# Editing a minibinder against a TIGR04338 family metallohydrolase

Our target is a TIGR04338 family metallohydrolase from an Actinomycetes bacterium: MATRGGSAIKDQDRSLVYSAEDLWSKALDRGGVVNFFGSTFTLPQQKILGDLSAMQRTVDFWLQSKALQSRFPNLGPLVVRGRKGERKAHYEPDGVIAIPLDQPWACKEAVLVHEFAHHCAWSTDAPAHGPAYRHAMVEVANFVFGAEAALLLRAAYDGAGLEVADAT

Our starting design is an 80-residue minibinder: QIDFDLLSDQVFDIFLESVAEVAVLQRRRRRRGEPPFTFEELERLYRRRFRSKNDDPEEEEQVLRDFYMFFRGRHERRRH

Predicted structure:
């Protein structure tokens, strides 16, 4: 079980990553025009995914993307399942994304992107929310929401003092 | 989960602008090979940015309070 091996790697950045992503996700809930780097950008409005079937189709579409396969060539399949009695979303390294469907916040597209980014960047040798995760998150955000949304996310990480690994 | 819905649109826009400006400074520091800003340095930078953008003293105090809650968010409890 992959999560059992992660206890030796401290995930120091977890709380700051959540704070940066919450700012970003709120911007995507609103969508539309934002002032950013002295310019005016237009953000898409993120979807609310109504059930597991919609979430599964979305993840399957992302996995089949040539753009994401080029960036992350060894992605295995994913199963999206519900979580009862739990209030957190999470990724399991054997290819499971678990979503607490009774929590409205958990049905946002950005939450699914977060868990998908763990799949893209998963390693037993790295912190779960470290620079490799943040790089994957920005790449997936670029694919799902476009370059302006990805730029905002990178800025949110930078503004929180979180390094994002450069593309290779 | 941090509930940004409690922030007015004006306060949220100030947060976004401040994040973008601080991000520029952080990237510049990184290119120069300097260590990233410490938590205390970031706190100071965000406080100055908020004050420089806020024309309403009553709203300034609320913005600074909300900024501290946001920046300290790693201790805020997400709904579990």
């Amino acid at each position: 079980m992959a999560t059992r091996g992660g206890s030796a790697i401290k995930d120091q950045d977890r709380s700051l990553v959540y704070s940066a992503e919450d700012l970003w996700s709120k911007a995507l809930d609103r969508g539309g025009v934002v002032n950013f780097f002295g310019s005016t950008f237009t953000l898409p409005q993120q979807k609310i995914l109504g059930d597991l079937s919609a979430m599964q189709r979305t993840v399957d579409f992302w996995l089949q993307s040539k753009a994401l396969q080029s960036r992350f060539p060894n992605l295995g399949p994913l199963v999206v399942r519900g979580r009862k009695g739990e209030r957190k979303a999470h990724y399991e390294p054997d290819g499971v994304i678990a979503i607490p469907l009774d929590q409205p916040w958990a049905c946002k597209e950005a939450v699914l992107v977060h868990e998908f980014a763990h799949h893209c960047a998963w390693s037993t040798d790295a912190p779960a929310h470290g620079p490799a995760y943040r790089h994957a998150m920005v790449e997936v955000a670029n694919f799902v929401f476009g370059a302006e949304a990805a730029l905002l996310l990178r800025a949110a990480y930078d503004g929180a003092g979180l390094e994002v690994a450069d593309a290779t | 989960q941090i509930d940004f819905d409690l922030l007015s649109d004006q306060v949220f826009d100030i947060f976004l602008e401040s994040v973008a400006e601080v991000a520029v400074l952080q990237r510049r520091r990184r290119r120069r090979g300097e260590p990233p800003f410490t938590f205390e340095e970031l706190e100071r930078l965000y406080r100055r940015r908020f004050r420089s953008k806020n024309d309403d003293p009553e709203e300034e105090e609320q913005v600074l309070r909300d900024f501290y809650m946001f920046f300290r968010g790693r201790h805020e409890r997400r709904r579990h």

Let's look at the site. The binder's first helix lays Phe12, Leu16, Val19 and Ala20 across a nonpolar patch that includes target Leu23, Val34, Phe36 and Phe37. Salt bridges to target Lys26, Arg30 and Asp158 flank that patch. All the structures and binding effects we discuss are computed, not measured.

## Round 1: R78V

We begin in the binder's C-terminal tail, where Arg78 rests against target Tyr18. In the prediction, R78V leaves the binder about as potent as the starting design. Valine finds no lasting partner, which suggests the arginine contact adds little. We keep Arg78.

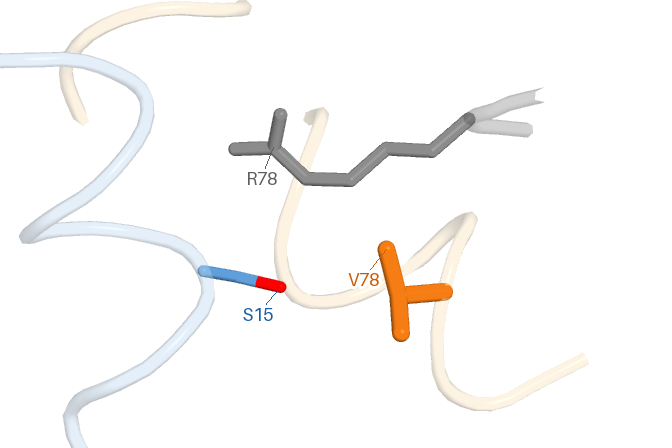
R78V near target Ser15, with the old binder laid onto the new pose; the old side chain is gray, the new one orange and the target blue. Each close-up shows one of several predicted models, with close polar atoms joined by dashes; the description keeps to bonds found in a majority of the models.

## Round 2: R79Y

Next door, binder Arg79 only grazes target Arg87. So, R79Y versus the best design so far: the variant is predicted to bind tighter. Tyrosine settles against target Tyr18, and its ring probably offers that aromatic residue a better surface than a flexible, charged chain does. We carry R79Y forward.

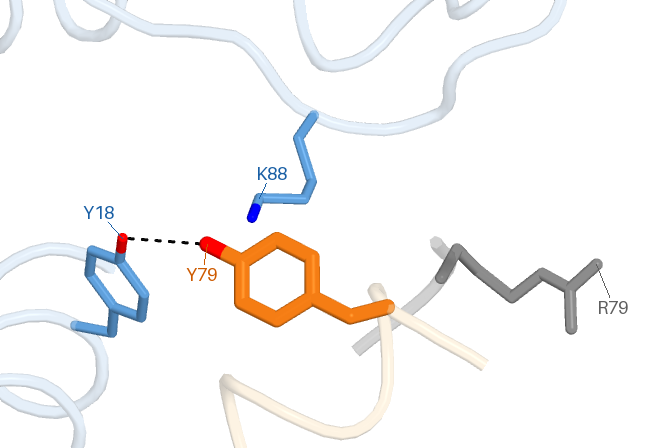
R79Y with target Tyr18 and Lys88, the old binder laid onto the new pose.

## Round 3: R27V/H80S

Now two replacements come together. Binder Arg27, in the first helix, forms a salt bridge with target Asp158, while the terminal His80 has no stable contact. The short version for R27V/H80S: better predicted binding.

Val27 still touches Asp158. Ser80 lies against target His90 and hydrogen-bonds with Ala89, Tyr91, His114, Glu115, His118 and His129, largely through its backbone. Binder Tyr79 also reaches target Ala89, though binder Arg77 nears the like-charged target Arg14. A smaller residue may let the chain end enter this polar pocket, but we cannot credit either replacement alone. Both stay.

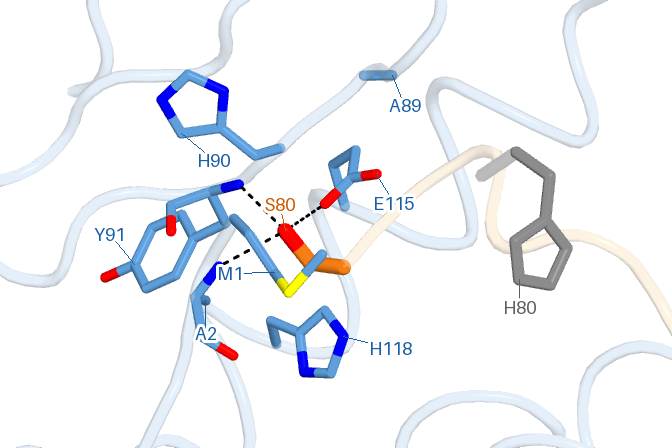
H80S with target Ala89, His90, Tyr91, Glu115 and His118, the old binder laid onto the new pose.

## Round 4: S80V

We swap that hydrogen-bonded serine for valine. With S80V in place, the binder is expected to hold the target about as before. Valine retains the His90 contact and backbone bonds to target Ala89 and His118. The other pocket bonds go, and binder His75 leaves target Asp22. Apparently the serine hydroxyl is dispensable, but with no gain, Ser80 stays.

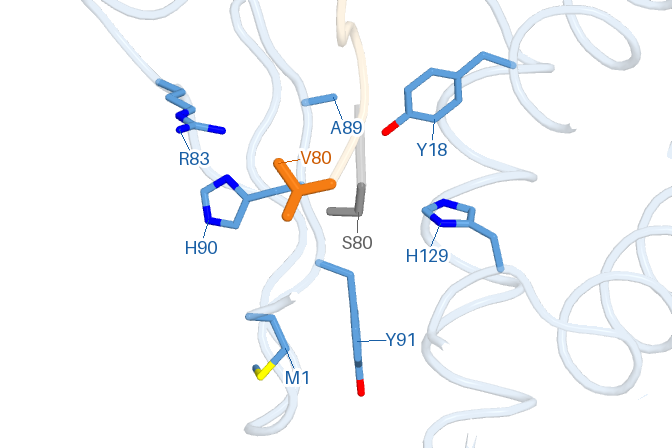
S80V among target Tyr18, Ala89, His90, Tyr91 and His129.

## Round 5: E76L

Glu76, also in the binder's tail, just brushes target Tyr18. E76L is predicted to make the binder less potent than the best design so far. Leucine finds no steady partner. Binder Arg77 and Tyr79 lose target Tyr18 and Ala89 respectively, although binder Tyr46 gains a hydrogen bond to target Gly159. The tail may be rearranging unfavorably, and we keep Glu76.

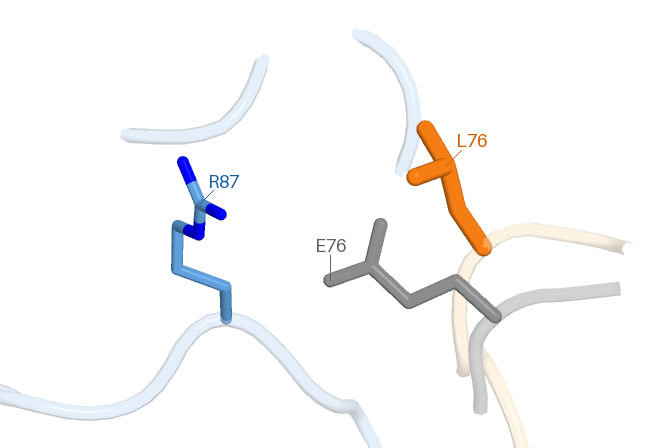
E76L beside target Arg87.

## Round 6: Q26Y

In the binder's first helix, Gln26 leans on target Asp158. So, Q26Y versus the best design so far: computed binding is far weaker. The variant cannot be placed reliably, so we have no new contacts to read. Perhaps the ring is too bulky here. Gln26 stays.

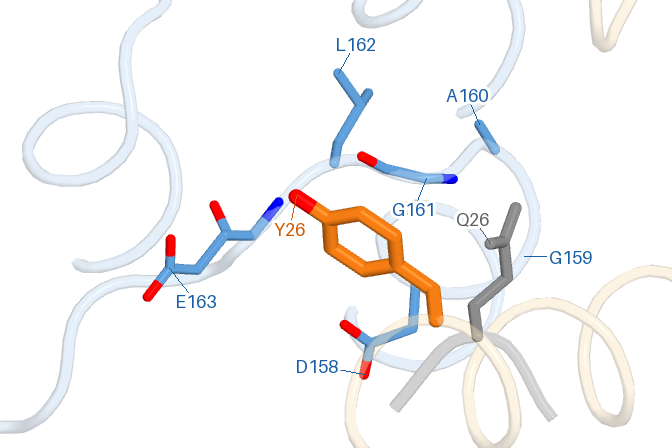
Q26Y near target Asp158 through Glu163, the variant laid onto the earlier design's pose.

## Round 7: G73F

Gly73, in the loop after the binder's third helix, hydrogen-bonds through its backbone to target Ser15. The short version for G73F: much worse predicted binding. Phenylalanine makes no lasting contact, binder His75 loses target Tyr18 and Asp22, and binder Leu16 loses target Leu152. Glycine may permit a backbone turn that phenylalanine resists. We keep it.

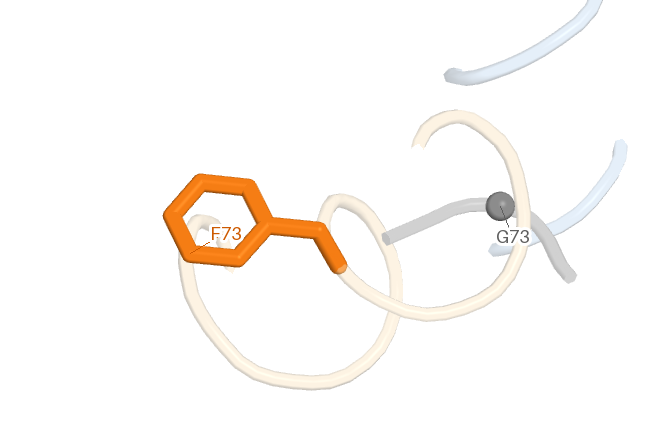
G73F, the old binder laid onto the new pose, with no target residue close enough to draw.

## Round 8: S80F

Back to binder Ser80, in the pocket around target His90 and Glu115. Once S80F is made, the modelled binder holds the target more loosely. Phenylalanine only skims target Tyr18, Ala89, His114 and Glu115, and the terminal hydrogen bonds disappear. The ring is probably too large to enter. Ser80 stays.

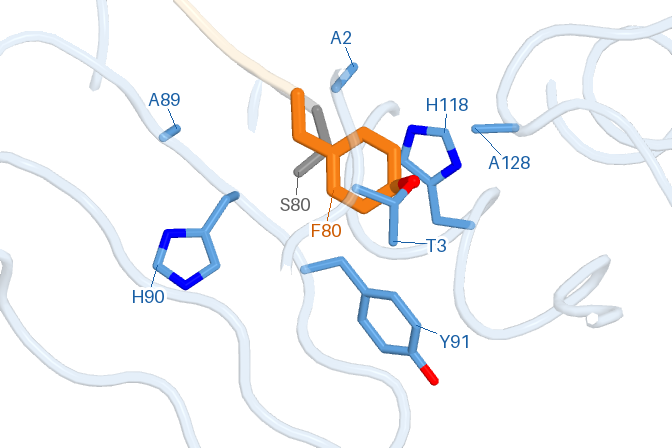
S80F with target Ala89, His90, Tyr91 and His118.

## Round 9: F15E

Phe15, on the binder's first helix, sits against target Leu23. F15E is predicted to render the binder far less potent than the best design so far. No trustworthy bound arrangement emerges. A plausible reason is the cost of pulling a charged carboxylate out of water to face a nonpolar patch. We retain Phe15.

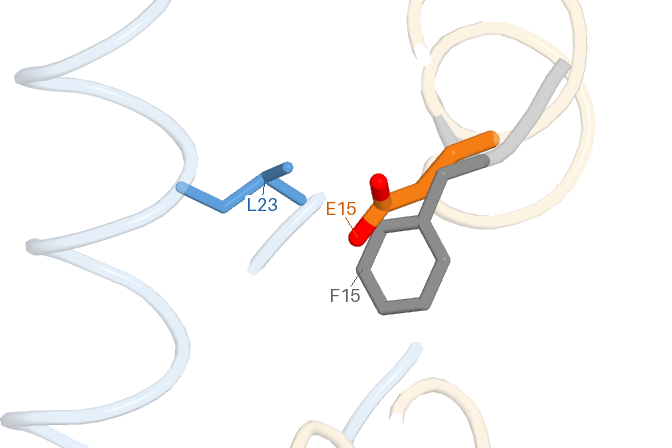
F15E beside target Leu23, the variant laid onto the earlier design's pose.

## Round 10: F71L

Phe71, in the binder's third helix, presses against target Gly159 and Ala160. So, F71L versus the best design so far: the variant is predicted to bind much tighter.

Leucine touches those residues and target Leu16 only lightly. Binder Arg74, however, gains a backbone hydrogen bond with target Ser15, contact with Tyr18 and a salt bridge with Asp22, displacing binder Gly73 and His75 from those interactions. The smaller side chain may let the helix and tail seat better. We carry F71L forward.

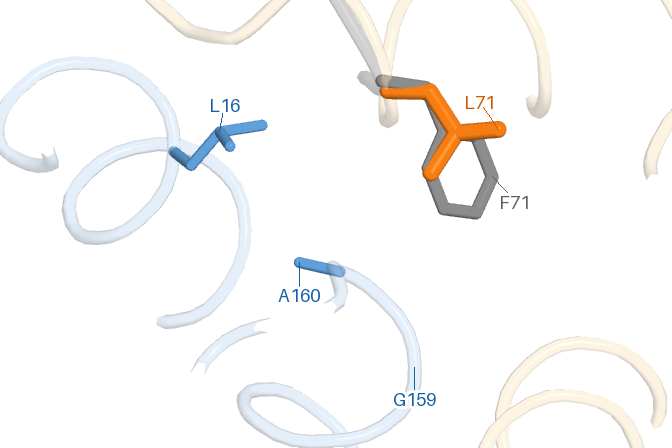
F71L with target Leu16, Gly159 and Ala160.

## Round 11: Y79N

By now, binder Tyr79 nestles among target Tyr18, Trp105, Val111 and His114 and hydrogen-bonds to Asp22. The short version for Y79N: far worse computed binding. Asparagine contacts only target Lys88, and even distant binder Leu16 loses target Val34 and Leu152. A small amide presumably cannot replace the ring as an anchor. Tyr79 stays.

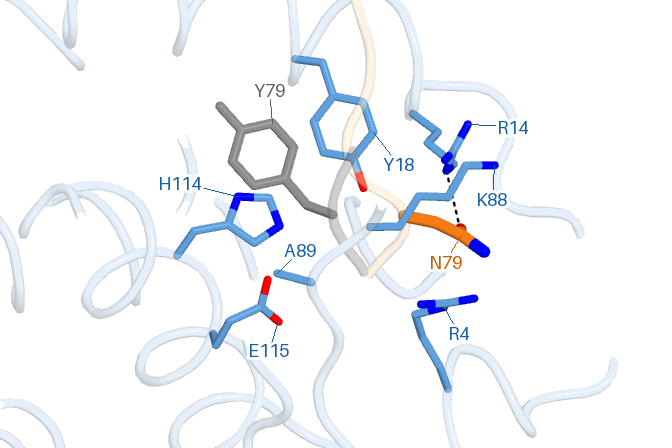
Y79N with target Tyr18, Lys88, Ala89, His114 and Glu115.

## Round 12: N54K

Asn54 lies in a binder loop and has no regular target partner. With N54K in place, the binder is expected to hold the target much more loosely. Lysine has no partner either, yet binder Phe70 and Ser80 lose hydrogen bonds to target Ser19 and Tyr91 respectively. Local contacts don't explain this; the loop's shape may matter. We keep Asn54.

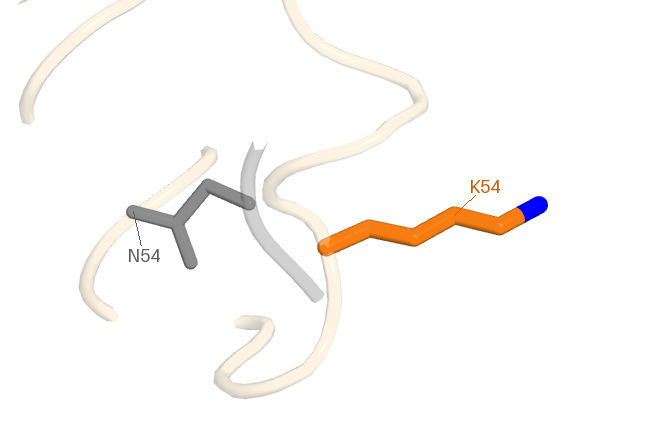
N54K, the old binder laid onto the new pose, with no target residue within drawing range.

## Round 13: Q62E

Gln62, in the binder's third helix, makes no sustained target contact. Q62E is predicted to leave the binder far less potent than the best design so far. Glutamate doesn't engage the target either, while binder Leu16, Phe70 and Arg77 each lose an interaction. The added charge might shift the helices, but the contacts offer no direct explanation. Gln62 stays.

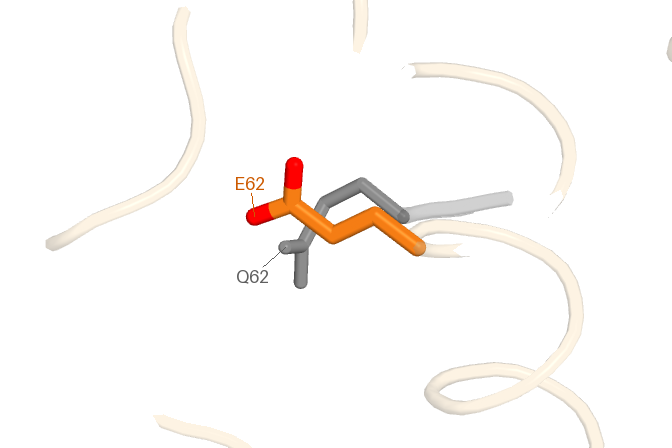
Q62E, with no target residue near enough to show.

## Round 14: S80N

Binder Ser80 now lies against target His90 and Tyr91, with its hydrogen bonds intact. So, S80N versus the best design so far: modelled binding is far weaker. Asparagine still bonds to target Ala89, Tyr91, His118 and His129 and adds Tyr18, but loses His114 and Glu115. Valine lost those too and was tolerated in an earlier design, so compact shape may matter more than polarity. We keep Ser80.

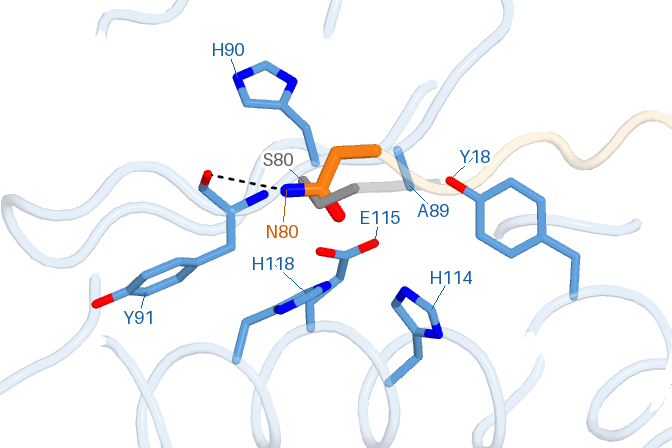
S80N among target Ala89, His90, Tyr91, His114, Glu115 and His118.

## Round 15: L16A

Leu16, in the binder's first helix, fits among target Leu23, Val34 and Leu152. The short version for L16A: much worse predicted binding. The variant has no dependable placement, probably because a methyl group cannot fill this hydrophobic hollow. Leu16 stays.

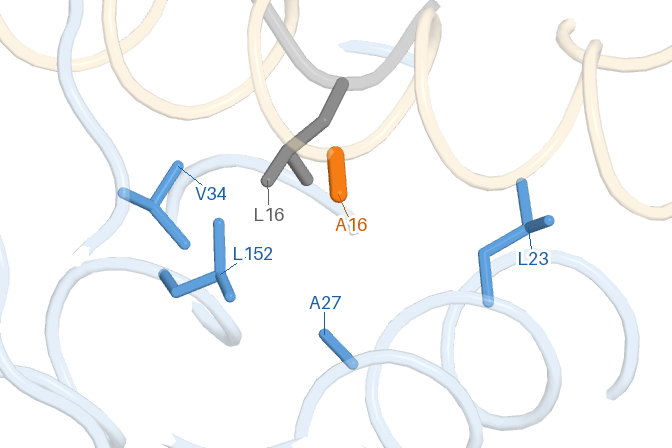
L16A with target Leu23, Ala27, Val34 and Leu152, the variant laid onto the earlier design's pose.

## The resulting design: R27V/F71L/R79Y/H80S

Our best design overall has a confidently modelled interface and is predicted to bind far better than the start: QIDFDLLSDQVFDIFLESVAEVAVLQVRRRRRGEPPFTFEELERLYRRRFRSKNDDPEEEEQVLRDFYMFLRGRHERRYS

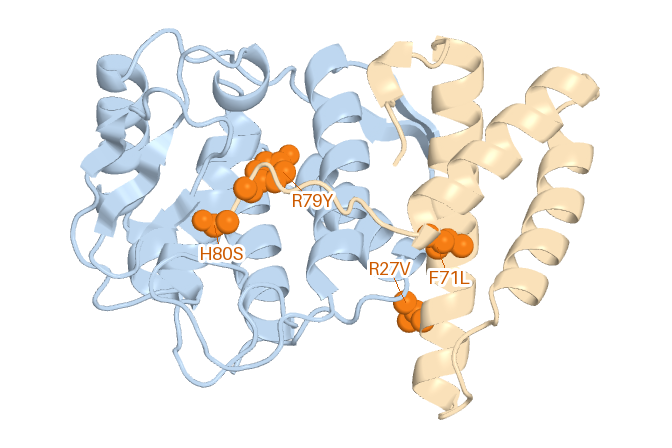
The whole final complex, target pale blue and binder pale orange, with side chains that differ from the start as orange spheres.

## What this target wants

The predictions favor a hydrophobic first helix, with binder Phe12, Phe15, Leu16 and Val19 covering target Leu23. Around it, binder Asp5, Asp9 and Asp13 pair with target Lys26 and Arg30, and binder Arg30 with target Asp158, although these bridges go untested.

Farther along, they favor leucine over phenylalanine at binder position 71, beside the contacts made by Phe70 and Arg74. The tail does best with an aromatic tyrosine at 79 and a compact residue at 80, serine or valine, whose backbone can reach the target's histidine-rich pocket.

They disfavor negative charge at binder position 15, a shortened side chain at 16, large rings at 26, 73 or 80, and asparagine at 79 or 80. They also favor keeping binder Asn54, Gln62 and Glu76: a residue that hardly meets the target is not necessarily free to change.